# Side-chain swaps in a nanobody against a Bradyrhizobium protein

The target is a DUF6894 domain-containing protein from Bradyrhizobium.

Target sequence: MQRYYFPIIHNGRFQPDSDGEVFGSADLAGQYGARVAQDIGSDPDYDPFSETVVVVVDDSGTEIARHRVEERRSDGGEPSSGREEGLWRGGSGPV

Starting nanobody, numbered sequentially rather than by an antibody scheme: EVQLLESGGGEVQPGGSLRLSCAASGFTISDYYMSWYRQAPGKQREWVSTISPPGFLYYAESVKGRFTISRDNAKNTLYLQMSSLRAEDTAVYYCATEPPPPGGYLDFGEPYWGQGTLVTVKP

Predicted starting complex, target first:
């Protein structure tokens, strides 16, 4: 039993995972990371032109796996999602 | 009154090295996820590297093996050692905190940003 962490890189932004989840093996943690990537890509609000990666890290800080969210959907997924890259845009200042 | 002050930017030749510093005040950097981001002219700001509170290191694929993030907790300072620099590394580099996500996947919090320091890799 070991704790694993699942930070996400999405469109040039880092999302930390400070809590993590406990698994009996690196294999199970890797499978969970793959499931997270599938869940993200299956969300109807997910912009299919996004670049998103789920990283799996053990409790020593070692990356053990990396799962790209599935390829862009054709045609219908892009034009009017209403979602935007760069969610940090709501921060202070013009940056 | 959180402050992040970057320094160490400048002009360098291809293949050269620079070390960026980010002096933090108003908080203890080892309690937070600390990151470097960069923004090239006409492009969106992009993540470069992160160090977690326990000291786990994360790198964008484009810089892995060339850049090293570190910190000096006694000086409350974050560093980015850059080597084997290339033209595509030309950008303003920003130091930032990474807040915990307020919700689920891809629900980002508001980072606190430094002012930036310019790195220019000459032809």
């Amino acid at each position: 039993m070991q704790r694993y962490y699942f930070p996400i890189i999405h469109n040039g932004r880092f999302q930390p995972d400070s809590d993590g989840e406990v698994f009996g093996s690196a294999d199970l943690a890797g499978q969970y990371g793959a499931r997270v990537a599938q869940d993200i890509g299956s969300d109807p609000d997910y912009d299919p032109f996004s670049e998103t990666v789920v990283v799996v890290v053990d409790d020593s800080g070692t990356e053990i796996a990396r799962h790209r969210v599935e390829e862009r959907r054709s045609d219908g997924g892009e034009p009017s999602s209403g979602r935007e890259e760069g969610l940090w845009r709501g921060g202070s200042g013009p940056v | 009154e959180v402050q992040l002050l970057e320094s160490g930017g400048g002009e360098v030749q291809p293949g050269g090295s620079l070390r960026l510093s980010c002096a933090a005040s108003g908080f203890t950097i080892s309690d937070y996820y600390m990151s470097w981001y960069r923004q090239a002219p006409g492009k969106q700001r992009e993540w470069v590297s992160t160090i977690s509170p326990p000291g786990f290191l994360y790198y964008a694929e484009s810089v892995k093996g060339r850049f090293t993030i570190s910190r000096d907790n006694a000086k409350n300072t974050l560093y980015l050692q850059m080597s084997s620099l290339r033209a595509e590394d030309t950008a303003v580099y920003y130091c930032a905190t990474e807040p915990p996500p307020p919700g689920g996947y891809l629900d980002f919090g508001e980072p606190y940003w430094g002012q930036g320091t310019l790195v220019t890799v000459k032809p």

All structures and binding effects below are computed predictions, not laboratory measurements.

## The CDR3 loop

The first mutant carries Gly104→Ala and Asp107→Asn in the binder, and it comes out behind the starting design in the prediction. Originally Gly104 grazes the target's Gln15, and Asp107 makes a backbone hydrogen bond to it. The mutant cannot be placed reliably on the target, so its contacts are unknown. Either swap could alter the loop's preferred shape.

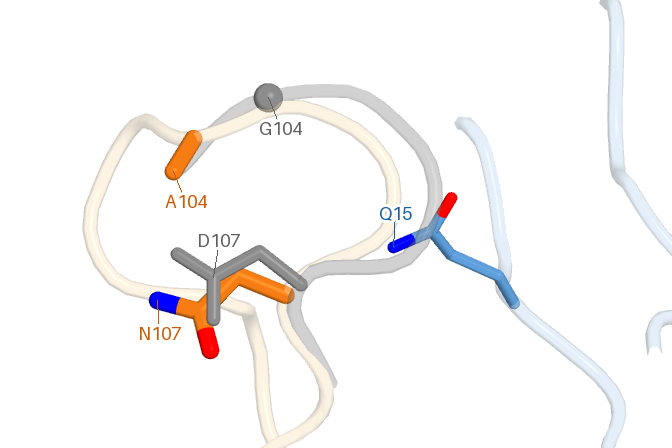
Gly104→Ala and Asp107→Asn near target Gln15, overlaid on the earlier pose, with old side chains gray, new ones orange and target residues blue. The close-ups each come from a single predicted structure, whose polar contacts are dashed; the discussion ignores those that don't recur across predictions.

With Leu106→Asn and Phe108→His, predicted affinity falls sharply. Leu106 had rested against the target's His10, Ile40 and Tyr46, and Phe108 against its His10, Arg13 and Gln15. No dependable pose emerges, plausibly because the more polar replacements give up hydrophobic packing.

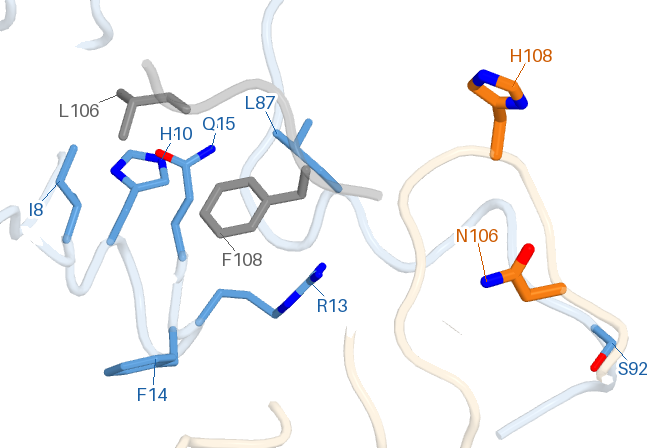
Leu106→Asn and Phe108→His overlaid on the earlier pose, near target Ile8, His10, Arg13, Phe14 and Gln15.

Pairing Glu98→Tyr with Pro99→Ser is predicted to be very damaging. Glu98 had lain against the target's Phe14 and Pro16, with Pro99 just brushing the latter. The new binding mode is uncertain; the ring may crowd this spot, or losing proline may loosen the loop.

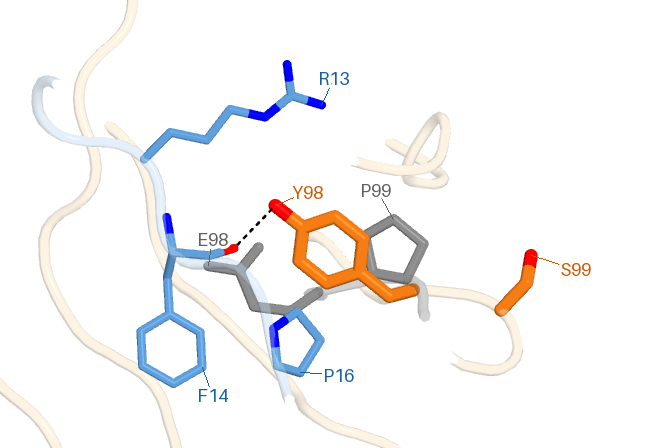
Glu98→Tyr and Pro99→Ser with target Arg13, Phe14 and Pro16.

Pro99→Val with Glu110→Tyr comes out far behind in the prediction, again without a reliable pose. Glu110 had no lasting target contact and Pro99 hardly any, so contacts explain little. The starting design remains the running best.

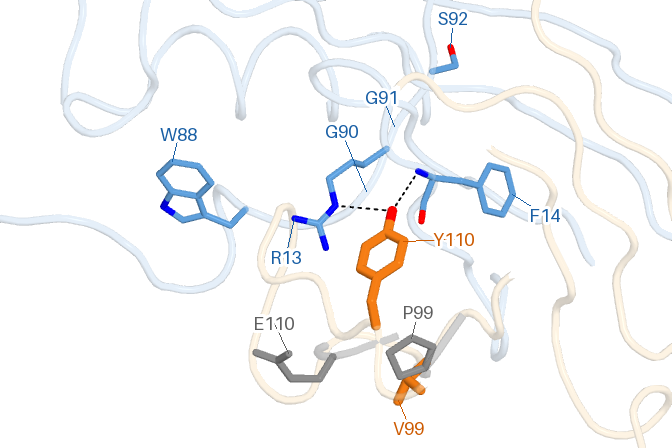
Pro99→Val and Glu110→Tyr with target residues including Arg13, Phe14 and Trp88.

Ile29→Leu in CDR1, together with Pro100→Val, is predicted to be tolerated, with about the same affinity. Position 29 makes no steady contact either way. Val100 gains packing against the target's Pro16, while the binder's Tyr33 loses touch with target Phe14. Neither swap is carried forward.

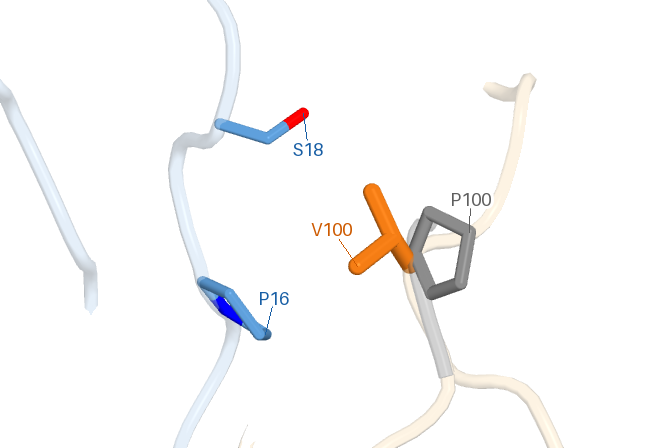
Pro100→Val beside target Pro16 and Ser18.

## Around the target's Phe14 and Tyr5

After Tyr33→Trp in CDR1 and Thr50→Val in CDR2, the modelled interaction gets weaker. Tyr33 had covered the target's Phe14, Pro16 and Ser18 and hydrogen-bonded to the backbone of its Asp17. Tryptophan stays on this patch but bonds to Ser18 instead, and Val50 touches Phe14 as threonine did. The pose shifts, suggesting that the pair fits only with some rearrangement.

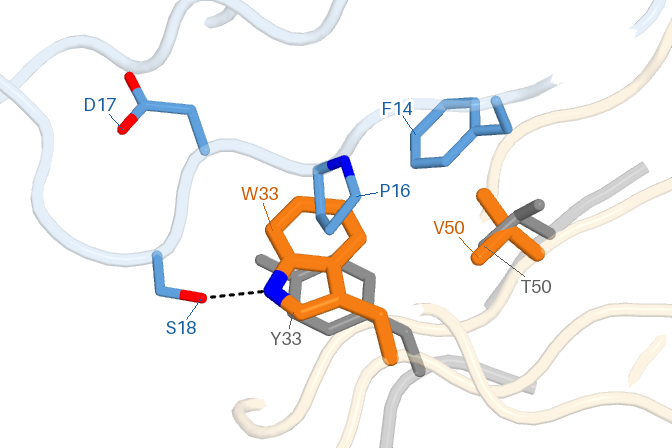
Tyr33→Trp and Thr50→Val with target Phe14, Pro16, Asp17 and Ser18.

The next mutant combines Tyr33→Glu with Tyr105→Lys, and its predicted affinity is much lower. No trustworthy pose remains. Tyr105 had sat on the target's Ile8, Val36 and Ile40, a nonpolar surface likely to suit a charge poorly. Glu33 also gives up a ring and may repel the target's Asp17.

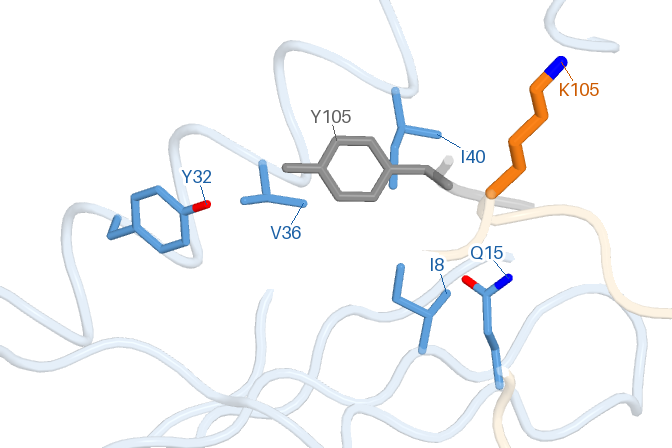
Tyr105→Lys overlaid on the earlier pose, among target Ile8, Gln15, Tyr32, Val36 and Ile40.

Phe56→Leu plus Phe108→Met lowers predicted affinity. Phe56 had spanned the target's Tyr5 and its Asp59–Ser60–Gly61 loop, whereas leucine reaches only Tyr5. Met108 keeps the target's Arg13 and Gln15 but loses His10. The pose shifts, bringing Tyr105 onto target Trp88 while breaking Asp107's bond to target Gln15. Both replacements are hydrophobic, so the missing ingredient may be the breadth of a flat ring.

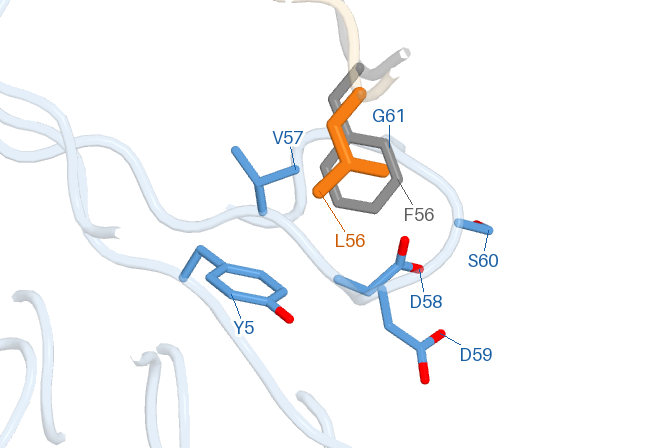
Phe56→Leu with target Tyr5 and Val57 through Gly61.

Tyr33→Arg with Gly104→Ser is predicted to be severely damaging, and the complex is no longer well defined. Arginine might seem a good partner for the target's Asp17, but mutants with either charge at position 33 have now fared badly. Tyrosine's ring and hydroxyl may matter more, although the accompanying swaps could share the blame.

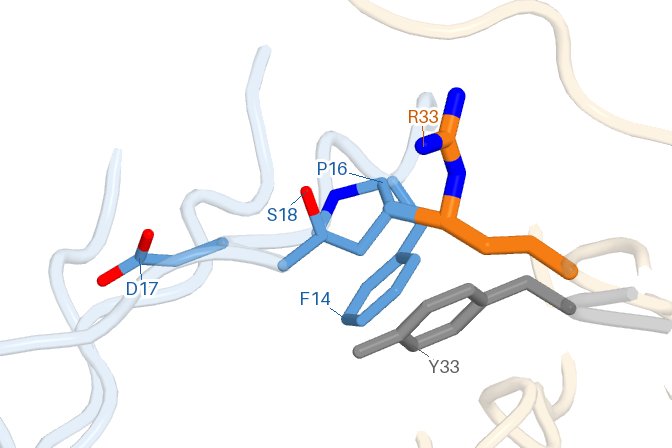
Tyr33→Arg near target Phe14, Pro16, Asp17 and Ser18.

When Phe56→Leu and Glu98→Tyr are combined, predicted affinity falls steeply. There is no reliable pose to inspect, but reduced coverage of the target's Asp59 loop and crowding near its Phe14 are both plausible. Neither swap has been tested alone.

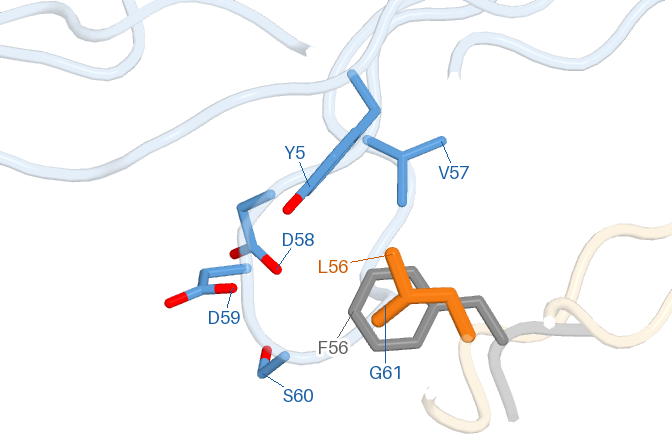
Phe56→Leu, in the mutant also carrying Glu98→Tyr, beside target Tyr5 and Val57 through Gly61.

A mutant with Tyr58→Asn and Glu110→Asp comes out behind in the prediction. Tyr58 had bridged the target's Pro7, Phe14 and Val57, and the small, polar asparagine retains only Phe14. Position 110 still has no steady contact, making lost packing at 58 the likelier cause. New contacts from Gly104 to target Gln15 and Phe108 to target Phe14 apparently do not compensate. The running best is still the starting design.

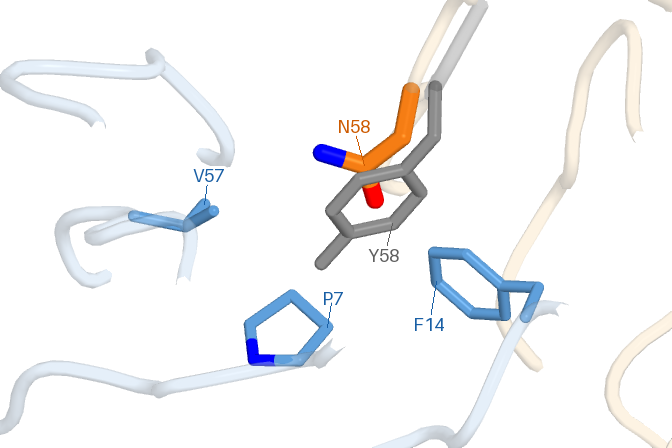
Tyr58→Asn with target Pro7, Phe14 and Val57.

## The CDR3 tip and the target's helix

With Pro100→Leu and Tyr105→Trp, predicted affinity rises, and this mutant becomes the running best. Leu100 reaches the target's Pro16, which proline did not, and Trp105 occupies tyrosine's place on target Ile8 and the helical Val36 and Ile40. Tyr33 loses its contact with target Phe14, which therefore seems dispensable. The larger indole may cover the nonpolar patch more fully. Val100 also reached Pro16 without a net gain, which hints that tryptophan matters here but does not isolate it.

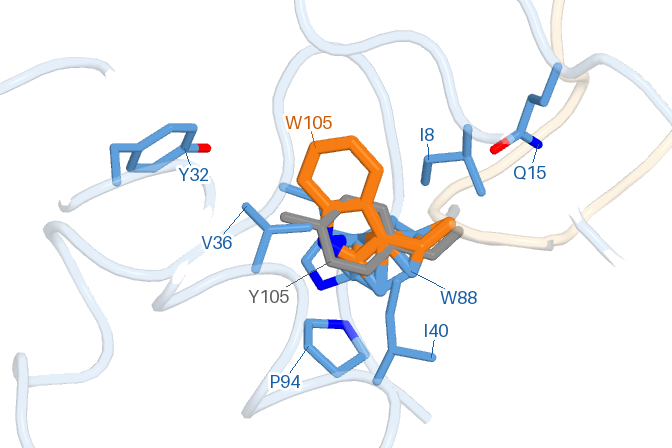
Tyr105→Trp among target residues including Ile8, Tyr32, Val36, Ile40 and Trp88.

Adding Pro102→Lys and Gly103→Arg makes the modelled interaction stronger, and both swaps join the running best. Pro102 had no steady contact, Gly103 only skimmed the target's Gly90, and neither new side chain finds a lasting partner. Instead, Pro101 gains target Pro16 and Trp105 gains target Phe6. The benefit may be indirect, through loop shape or general attraction to this acidic target.

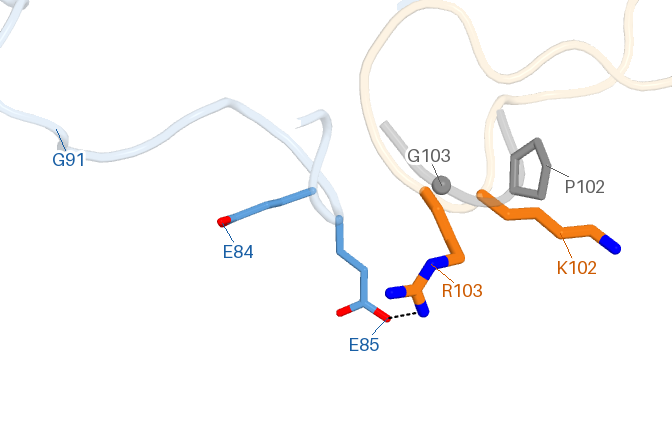
Pro102→Lys and Gly103→Arg with target Glu84, Glu85 and Gly91.

## CDR2 and the middle of CDR3

Thr50→Arg with Arg103→Leu comes out far behind the running best in the prediction. Thr50 had been tucked against the target's Phe14, where a long, charged side chain may not fit. Leu103 also removes a recently added charge. With no credible pose, the two effects cannot be separated.

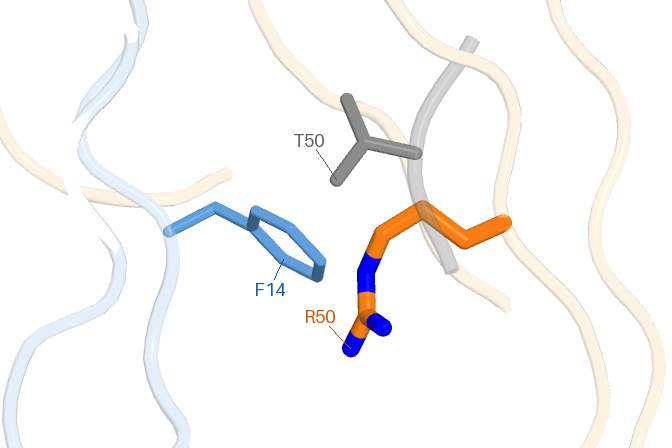
Thr50→Arg beside target Phe14.

For Tyr58→Ile with Pro101→Tyr, predicted affinity is much lower. Like asparagine earlier, Ile58 keeps the target's Phe14 but misses Pro7 and Val57, suggesting that hydrophobicity cannot replace the ring's reach. Tyr101 gives up proline's packing on target Gln15 and Pro16. Leu100 also lets go of target Pro16 and Ser18, and Trp105 of target Phe6, so the loop seems less well seated despite new contacts from Gly104 and Phe108.

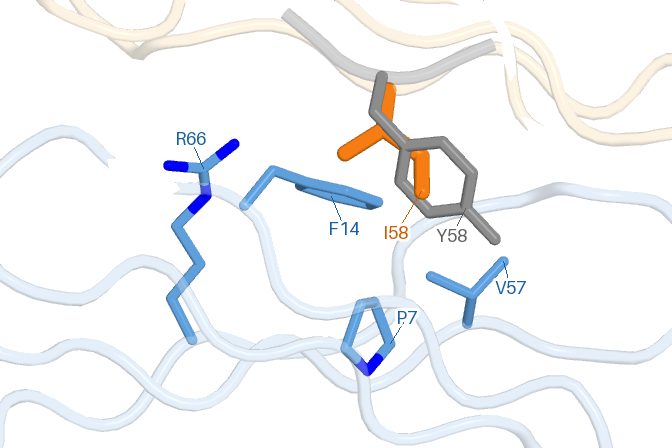
Tyr58→Ile with target Pro7, Phe14, Val57 and Arg66.

Thr28→Asn in CDR1 and Pro54→Lys together come out ahead in the prediction, giving a new running best. Neither original residue had a steady target contact, and Asn28 still has none. Lys54, however, hydrogen-bonds to the target's Tyr5 and forms a salt bridge with its Asp59. A long side chain ending in an amine suits these partners, making lysine the probable contributor, though it is not tested alone.

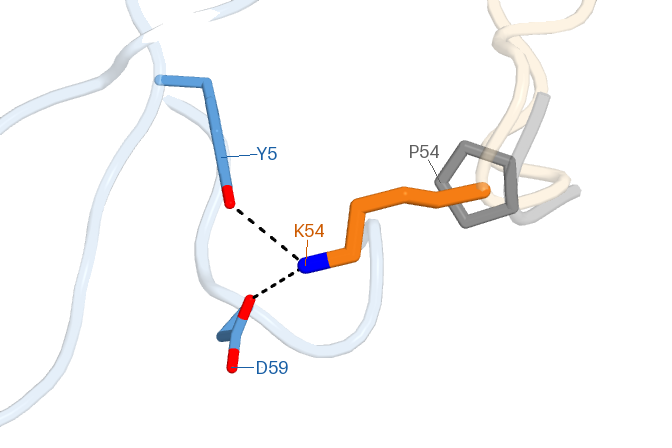
Pro54→Lys with target Tyr5 and Asp59.

With Thr50→Ile and Pro101→His, the modelled interaction gets much weaker, and neither swap is kept. Ile50 still meets the target's Phe14, but His101 loses the packing that proline now has on target Gln15, Pro16 and Trp88. Framework salt bridges also disappear, from Glu61 to target Arg66 and from Lys64 to target Glu63, although Trp47 and Leu100 gain contacts. Both replacements at 101 lose their hold on the target, which suggests that proline's compact, rigid ring matters.

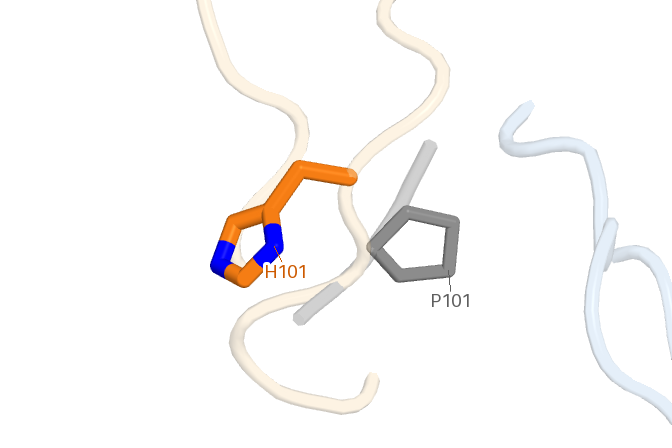
Pro101→His with the old binder overlaid on the new pose and no target residue close enough to draw.

## The whole interface

The best design carries Thr28→Asn, Pro54→Lys, Pro100→Leu, Pro102→Lys, Gly103→Arg and Tyr105→Trp. It comes out far ahead of the start in the prediction, with a confidently modelled interface.

Final sequence: EVQLLESGGGEVQPGGSLRLSCAASGFNISDYYMSWYRQAPGKQREWVSTISPKGFLYYAESVKGRFTISRDNAKNTLYLQMSSLRAEDTAVYYCATEPLPKRGWLDFGEPYWGQGTLVTVKP

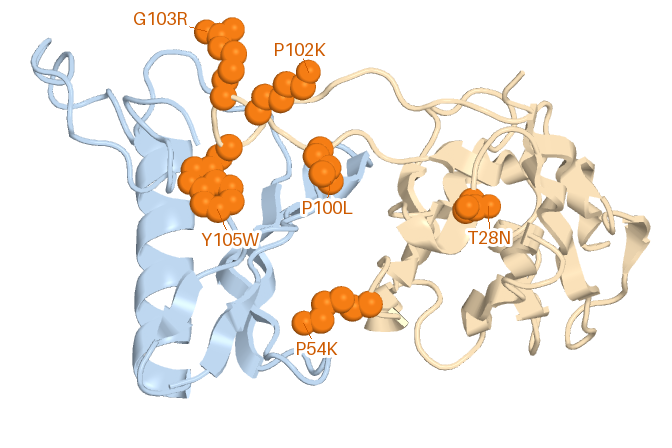
The final complex, with the target pale blue, the binder pale orange and side chains that differ from the start as orange spheres.

The predictions favor a binder that follows the target's Gly12–Ser18 stretch with hydrogen bonds involving the backbone, here from binder Tyr33, Tyr37, Trp47, Leu106, Asp107 and Gly109. In CDR3 they favor a large aromatic at 105 and leucine at 106 over the nonpolar patch around target Ile8 and Ile40. Phenylalanine at 108 reaches target His10, while Glu98, Leu100 and Pro101 gather around target Pro16. Positive residues appear welcome at the loop tip, 102 and 103.

Elsewhere, the favored binder keeps tyrosine at 33, a small threonine at 50 and aromatic rings at 56 and 58. It pairs Lys54, Glu61 and Lys64 with the target's Asp59, Arg66 and Glu63, respectively.

Because the swaps come in pairs, rules for single positions remain inferences. Within that limit, the predictions argue against charges at 33, 50 or 105, polar replacements at 106 and 108, losing the rings at 56 and 58, tyrosine at 98, and replacing Pro99 or Pro101.